# Single swaps in a minibinder against ribosomal protein bL21

## Starting design

The starting design is a 69-residue minibinder that rests its first and third helices against bL21, a protein of the large ribosomal subunit. Every structure and effect described here is computed rather than measured.

Target sequence: MFAVIRTGGKQYRVSPDTVLKVEKLDAEAGATVTFTDVLAVGGESGTTIGAPLVAGATVTATVIAQDRLDTVIIFKKRRRQNSRRKNGHRQPVTVLRIAAINAA

Starting binder sequence: GPDEETYNVALSLLDAFEEEGRLSPAEARRKRARFERARRYAREHPGDRERIERMLRELRRFFNGVPPQ

Predicted starting complex, target first:
Amino acid sequence: MFAVIRTGGKQYRVSPDTVLKVEKLDAEAGATVTFTDVLAVGGESGTTIGAPLVAGATVTATVIAQDRLDTVIIFKKRRRQNSRRKNGHRQPVTVLRIAAINAA
Amino acid sequence: GPDEETYNVALSLLDAFEEEGRLSPAEARRKRARFERARRYAREHPGDRERIERMLRELRRFFNGVPPQ
């Protein structure tokens, strides 16, 4: 069983137990988050594509951690860069584990 | 918009279903071309809601009929 969810302007294809990093959500580690922006659901009964959302479908996840991603640094002019100064631009993300997919 | 988002999901699922063996490479290639043409049509003729909605219904019907593995 899988779902496609939308969060933070991005789409993610997920199944139960999938671990993913998404745009920061305001939740603590251990909290349950419910996604209602479900764009598709697939299972043994077939695949439903939303218009654009699958009405009544939800995906629940558990917050594992609040974390940060490193910023990509362009390789040019490396001799003049101070990499310590560039490490302060890490993008905040929330690490989730998908718990359940509830088809409508 | 919402039409574009639906086509993007569909194209991504075609790739996944081909990789998983739920669609043959030939079927996936054929449907990919069809959905890309439909997406282009919707971008160029956003006011032709009847045709766009017909194409989206065909897309949804197709995915509902793909057997699980």

On binder helix 1, Pro2 lies against target Pro52, and Glu5 forms a salt bridge with target Arg6 while touching Leu39. Further along, Val9 meets target Val4 and Leu39, Leu13 meets Phe2, and Phe17 meets Phe2 and Thr47.

On helix 3, Leu59, Arg60 and Phe63 gather around target Ile49. Arg60 also touches target Ala51 and hydrogen-bonds to the backbone of Ile49 and Gly50, while Phe63 also covers Thr47. Binder Asn64 makes a backbone-to-backbone hydrogen bond with target Thr47, and Pro68, in the tail, rests on target Glu44.

Each mutant carries one swap in the incumbent, the best design up to that point, and is compared with it.

## p.Phe63Met

With p.Phe63Met, the binder is predicted to rank alongside the incumbent, which stays. Phe63 covers target Thr47 and Ile49, whereas methionine covers only Ile49, and binder Asn64 gains a hydrogen bond to the Thr47 backbone. A long nonpolar side chain can apparently stand in for the ring.

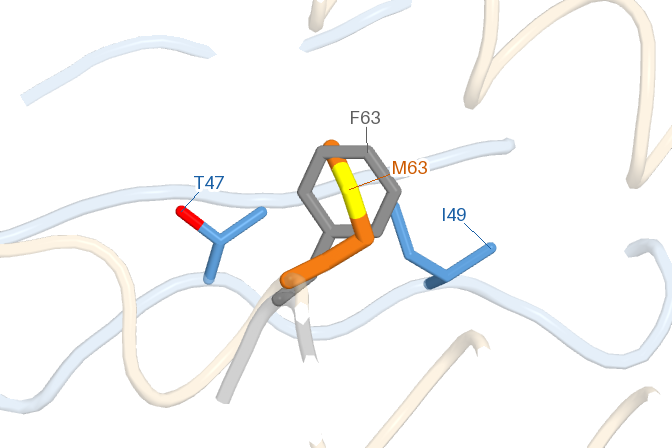
The p.Phe63Met site with target Thr47 and Ile49, showing the old side chain in gray, the new one in orange and target residues in blue. These views use one predicted model apiece and draw its polar contacts as dashes; the description keeps to bonds found in a majority of the models.

## p.Thr6His

The predicted binding call for p.Thr6His is a large loss. Thr6 only grazes target Ile49, Gly50 and Pro52. Histidine presses on Pro52 and hydrogen-bonds to the backbone of Gly50 and Pro52, but binder Pro2 leaves Pro52 and binder Arg60 loses its bonds to Ile49 and Gly50. The bulkier residue seems to make its contacts at the expense of more useful ones.

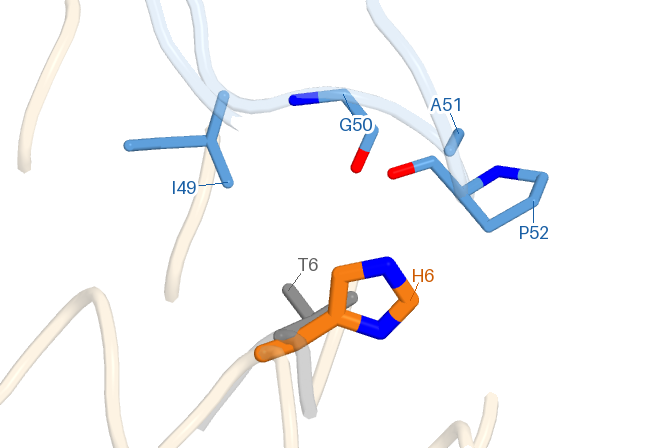
The p.Thr6His site with target Ile49, Gly50, Ala51 and Pro52.

## p.Leu13Phe

For p.Leu13Phe, the prediction is sharply reduced binding. Leu13 sits against target Phe2, but the mutant has no reliably placed complex from which to read new contacts. Both side chains are hydrophobic, so the size and rigidity of the ring are the likelier problem.

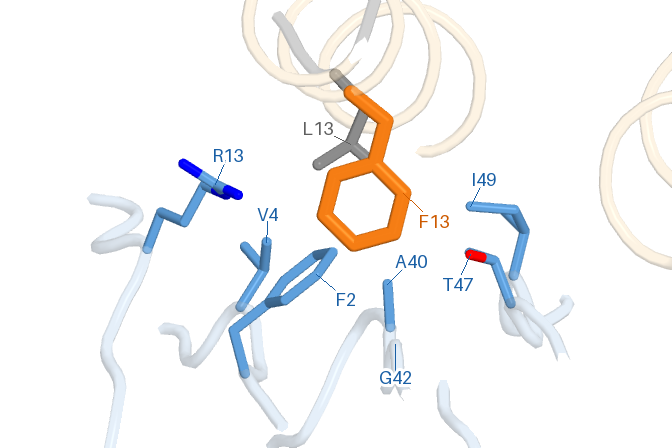
The p.Leu13Phe site with target residues including Phe2, Val4, Thr47 and Ile49.

## p.Val9Ala

Compared with the incumbent, the binder carrying p.Val9Ala shows a large loss of predicted affinity. Alanine keeps valine's contact with target Leu39 but no longer reaches Val4. The backbones of binder residues 5 and 9 gain hydrogen bonds to target Gln11, while binder Arg60 stops packing against Ile49 and Ala51, and Asn64 loses its bond to Thr47. Underfilling this hydrophobic spot may let the whole binder shift.

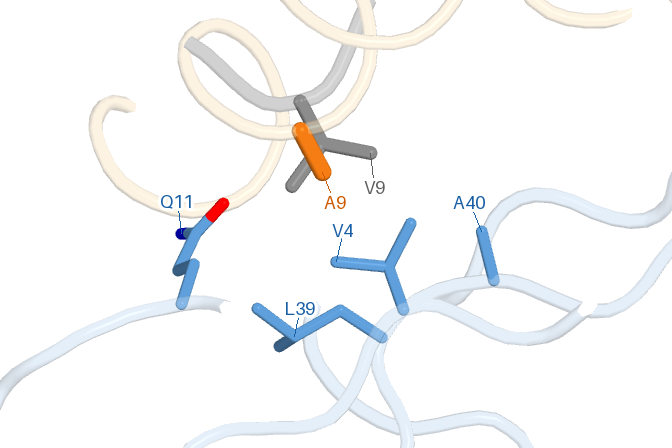
The p.Val9Ala site with target Val4, Gln11, Leu39 and Ala40.

## p.Phe63Thr

The modelled interface after p.Phe63Thr is much less stable. Threonine still touches target Thr47 and Ile49 and adds a hydrogen bond to the Thr47 backbone. Binder Leu13 picks up Ile49, but Leu59 loses it, Arg60 loses its bond to that residue's backbone, and Val9 leaves target Val4. A short polar side chain probably supplies too little nonpolar bulk to preserve the surrounding fit.

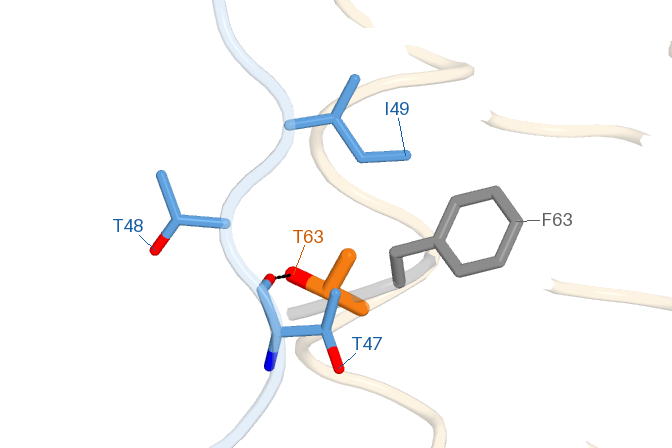
The p.Phe63Thr site with target Thr47, Thr48 and Ile49.

## p.Arg60Glu

The p.Arg60Glu swap gives a far worse predicted binder. Arginine lies along target Ile49 and Ala51 and hydrogen-bonds to the backbone of Ile49 and Gly50. Glutamate merely brushes Ile49, and binder Asn64 loses its bond to Thr47. Being shorter and unable to donate hydrogen bonds to backbone carbonyls, glutamate is presumably ill suited to this stretch of the target.

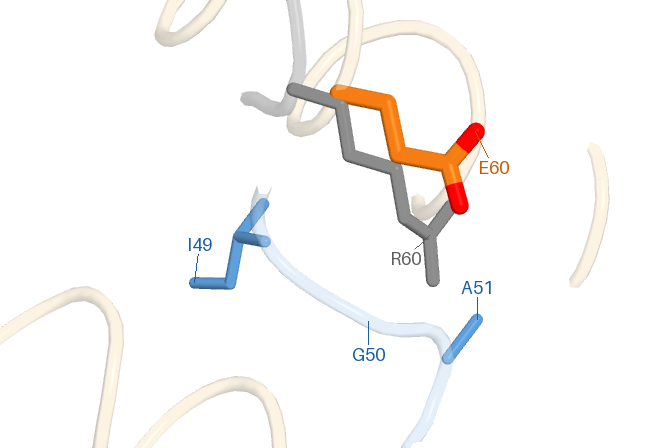
The p.Arg60Glu site with target Ile49, Gly50 and Ala51.

## p.Val9Gln

With p.Val9Gln, the binder is expected to rank far below the incumbent. Valine's contacts with target Val4 and Leu39 give way to an uncertain binding arrangement. A longer side chain ending in a polar amide probably suits these aliphatic partners poorly. Together with the alanine mutant, this suggests that both size and nonpolar character matter here.

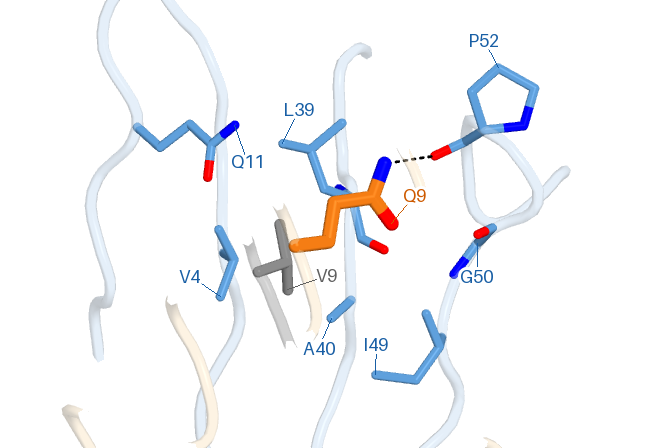
The p.Val9Gln site with target residues including Val4, Gln11, Leu39 and Ile49.

## p.Pro68Thr

The computed binding call for p.Pro68Thr is a loss. Proline rests on target Glu44, whereas threonine hydrogen-bonds to that residue's backbone. Binder Phe63 gains a backbone bond with target Thr47, but Phe17 no longer packs against Thr47, nor Arg60 against Ile49. The new polar contact in the tail may draw the helices slightly out of position.

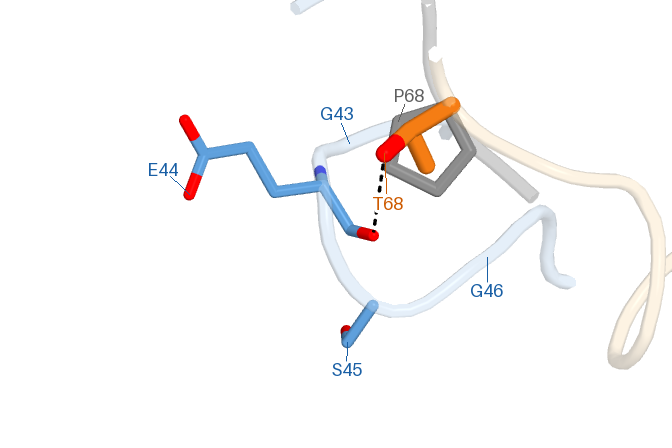
The p.Pro68Thr site with target Gly43, Glu44, Ser45 and Gly46.

## p.Phe63Tyr

For p.Phe63Tyr, the prediction is reduced binding. Tyrosine keeps phenylalanine's contacts with target Thr47 and Ile49 and adds a backbone-to-backbone bond with Thr47, so the contacts do not explain the decline. One possibility is that the hydroxyl is costly to accommodate in a spot that prefers nonpolar groups.

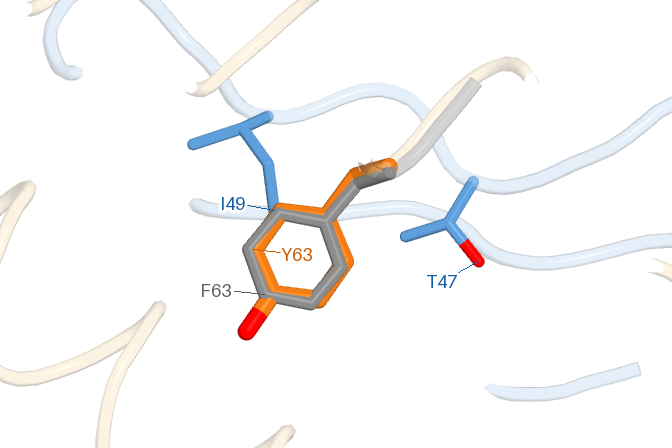
The p.Phe63Tyr site with target Thr47 and Ile49.

## p.Phe63Gln

Relative to the incumbent, the binder carrying p.Phe63Gln loses much of its predicted affinity. Where phenylalanine covers target Thr47 and Ile49, the mutant yields no dependable pose. Glutamine is similar in length to the tolerated methionine, which points to polarity as the cause. Across its four replacements, position 63 appears to need a large, nonpolar side chain.

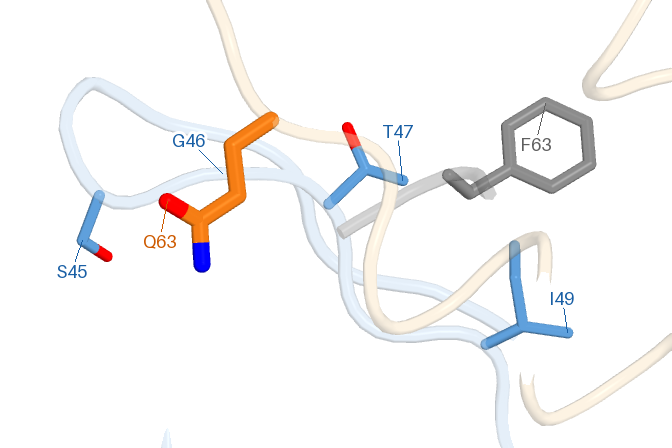
The p.Phe63Gln mutant laid onto the earlier design's pose, with target Ser45, Gly46, Thr47 and Ile49.

## p.Arg60Pro

After p.Arg60Pro, the interface is predicted to be far less stable. Proline makes none of arginine's contacts with target residues 49 to 51 and only grazes Thr47, a residue with which binder Phe17 and Asn64 lose their contacts. Binder Thr6 gains a bond to the target Gly50 backbone, and binder Arg22 comes near the like-charged target Arg13. As with glutamate, the loss of arginine's reach and donor groups is a likely cause, and proline may also distort helix 3.

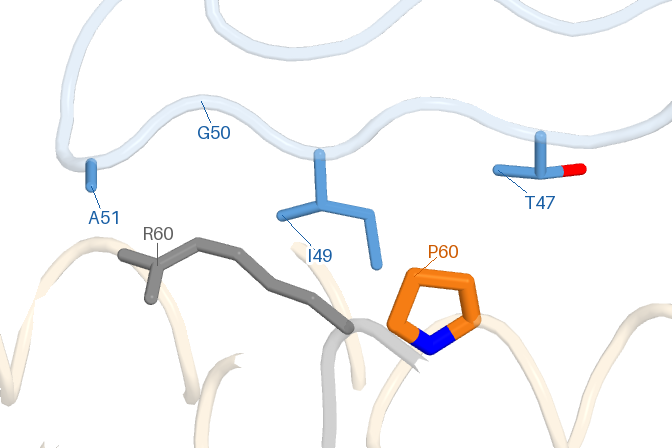
The p.Arg60Pro site with target Thr47, Ile49, Gly50 and Ala51.

## p.Asn64Arg

The p.Asn64Arg swap gives a better predicted binder, which becomes the incumbent. Residue 64 keeps its backbone-to-backbone bond with target Thr47, and binder Phe63 now makes one too. The arginine side chain has no evident partner, so the contacts explain the gain only in part. Arginine favors helices more than asparagine does and may steady this end of helix 3 against the target.

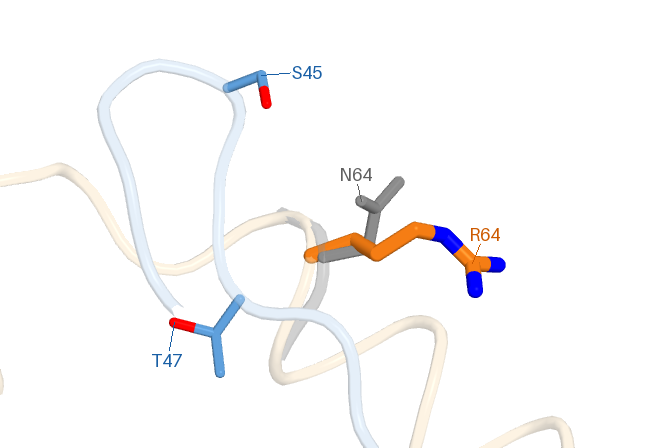
The p.Asn64Arg site with target Ser45 and Thr47.

## p.Leu59Tyr

With p.Leu59Tyr, the binder is predicted to rank far below the incumbent, which now carries Arg64. Leucine packs against target Ile49, but tyrosine finds no consistent target partner. Binder Glu5 also leaves target Leu39, and Phe63 loses its backbone bond with Thr47. The large, polar-tipped ring probably cannot occupy leucine's place in the cluster around Ile49.

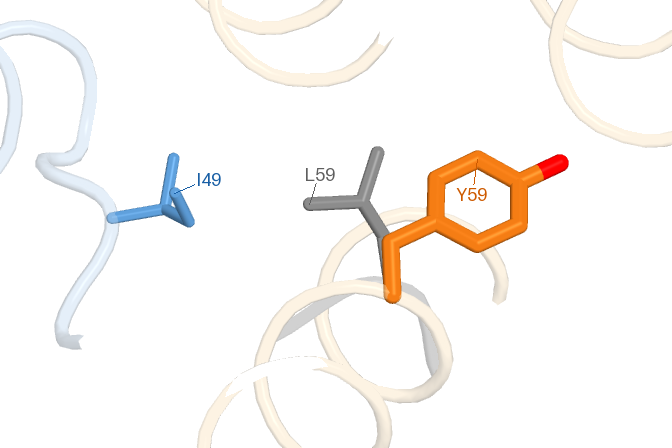
The p.Leu59Tyr site with target Ile49.

## p.Asn8Leu

The predicted binding call for p.Asn8Leu is essentially no change, and the swap is not kept. Asparagine and leucine both only skim target Gln11. The position appears to lie at the rim of the interface, where a more hydrophobic side chain finds little to bury.

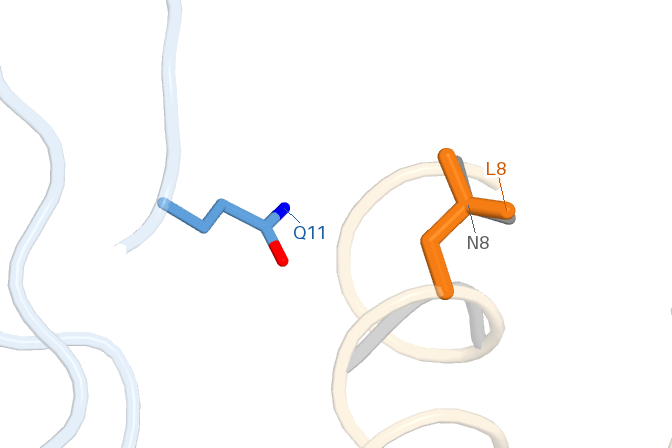
The p.Asn8Leu site with target Gln11.

## p.Thr6Val

For p.Thr6Val, the prediction is little or no effect on binding, so the incumbent stands. Valine turns threonine's glancing contact with target Pro52 into proper packing, without apparent benefit. The two residues have nearly the same shape. Set beside the histidine mutant, this suggests that compactness matters more than polarity at position 6.

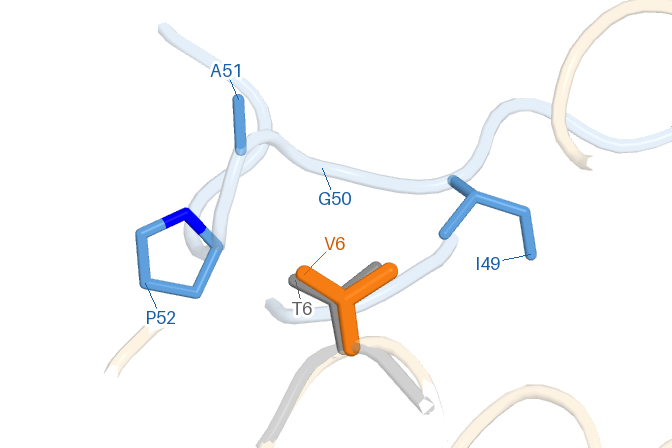
The p.Thr6Val site with target Ile49, Gly50, Ala51 and Pro52.

## p.Leu13Trp

Against the incumbent, the binder carrying p.Leu13Trp shows a steep drop in computed affinity. Leucine fits against target Phe2, whereas the tryptophan mutant cannot be placed on the target with confidence. The result echoes the phenylalanine mutant and supports the inference that this site lacks room for an aromatic ring.

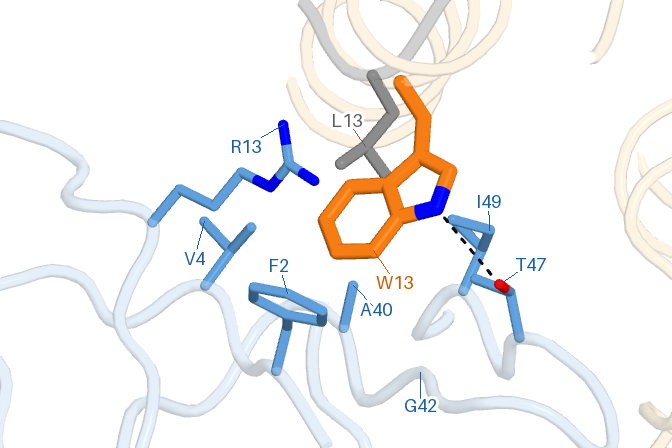
The p.Leu13Trp site with target residues including Phe2, Val4, Thr47 and Ile49.

## p.Pro68Ala

The modelled interface after p.Pro68Ala is about as stable as before, and proline is retained. In the incumbent, Pro68 makes only faint contact with target Gly43 and Glu44, and alanine does the same. Proline itself thus seems dispensable, and the earlier loss with threonine more likely reflects what threonine introduces.

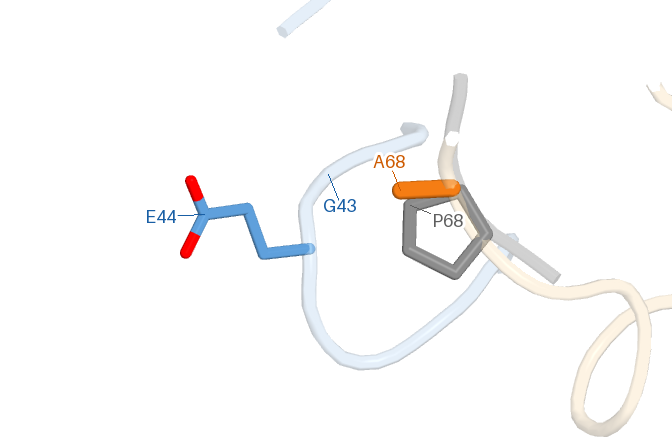
The p.Pro68Ala site with target Gly43 and Glu44.

## p.Phe17Leu

The p.Phe17Leu swap gives a much worse predicted binder. Phenylalanine spans target Phe2 and Thr47, while leucine holds no lasting contact with the target, and binder Arg64 loses its backbone bond with Thr47. Hydrophobicity alone is apparently insufficient, and the reach and flat face of the ring may be needed to bridge these two residues.

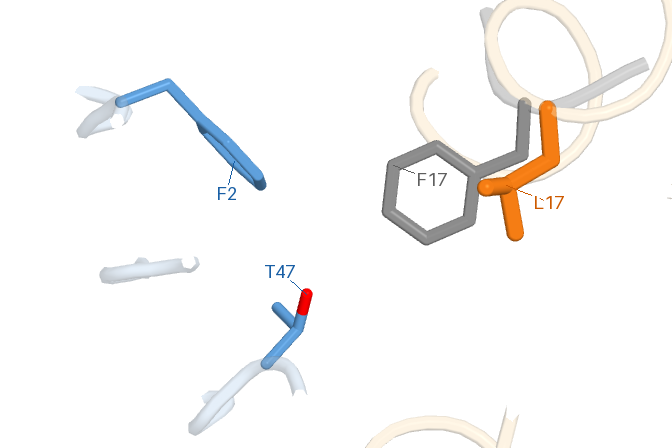
The p.Phe17Leu site with target Phe2 and Thr47.

## p.Glu5Trp

With p.Glu5Trp, the binder is predicted to rank above the incumbent and replaces it. Tryptophan gives up glutamate's salt bridge with target Arg6, but still packs against Arg6 and Leu39 and extends to Gly9 and Lys10. An indole can lie against the long side chains of arginine and lysine and over the open backbone at a glycine. This broader coverage plausibly outweighs the lost charge pair.

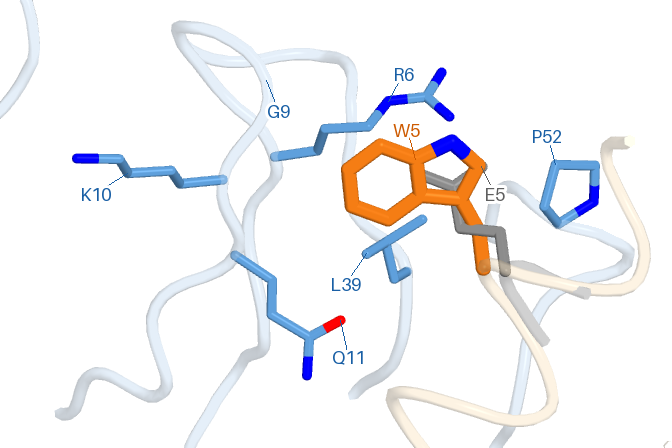
The p.Glu5Trp site with target residues including Arg6, Gly9, Lys10 and Leu39.

## Final design

The best design overall combines p.Asn64Arg and p.Glu5Trp. It is predicted to bind far better than the starting design, with a confidently modelled interface.

Final binder sequence: GPDEWTYNVALSLLDAFEEEGRLSPAEARRKRARFERARRYAREHPGDRERIERMLRELRRFFRGVPPQ

The original hydrophobic contacts persist. In the final model, binder Ala16 also rests against target Arg13, and binder Glu20 forms a salt bridge with it, although no mutant tests either position.

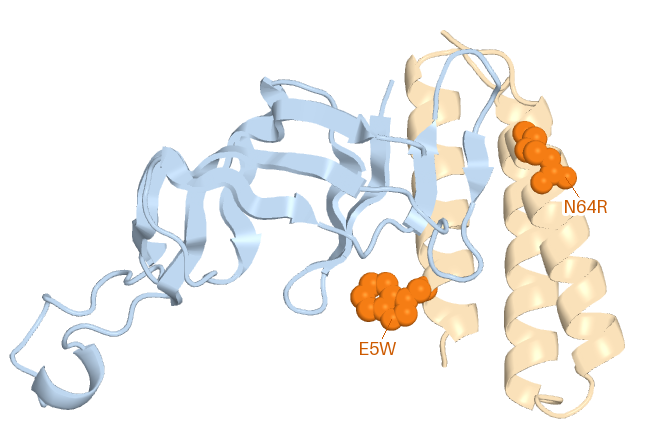
The final complex, with the target in pale blue, the binder in pale orange and the side chains that differ from the start as orange spheres.

## What bL21 wants from a binder

The predictions favor a closely fitted nonpolar surface over target Phe2, Val4, Leu39, Thr47 and Ile49. On binder helix 1, this means valine at 9, leucine at 13 and phenylalanine at 17. On helix 3, it means leucine at 59 and a large nonpolar residue, phenylalanine or methionine, at 63.

They also favor hydrogen bonds to the target backbone from Thr47 to Gly50. Arginine at binder position 60 supplies these through its side chain, while arginine at 64 accompanies main-chain bonding to Thr47. At position 5, tryptophan spread over target Arg6, Gly9, Lys10 and Leu39 is preferred to a salt-bridging glutamate. Position 6 is best kept compact, while position 8 tolerates leucine and position 68 alanine.

The predictions disfavor aromatic rings at 6, 13 and 59, alanine or glutamine at 9, leucine at 17, glutamate or proline at 60, polar groups at 63 and threonine at 68. A new hydrogen bond is not enough by itself, since several mutants gain one while losing established packing, and each of those is predicted to bind less well.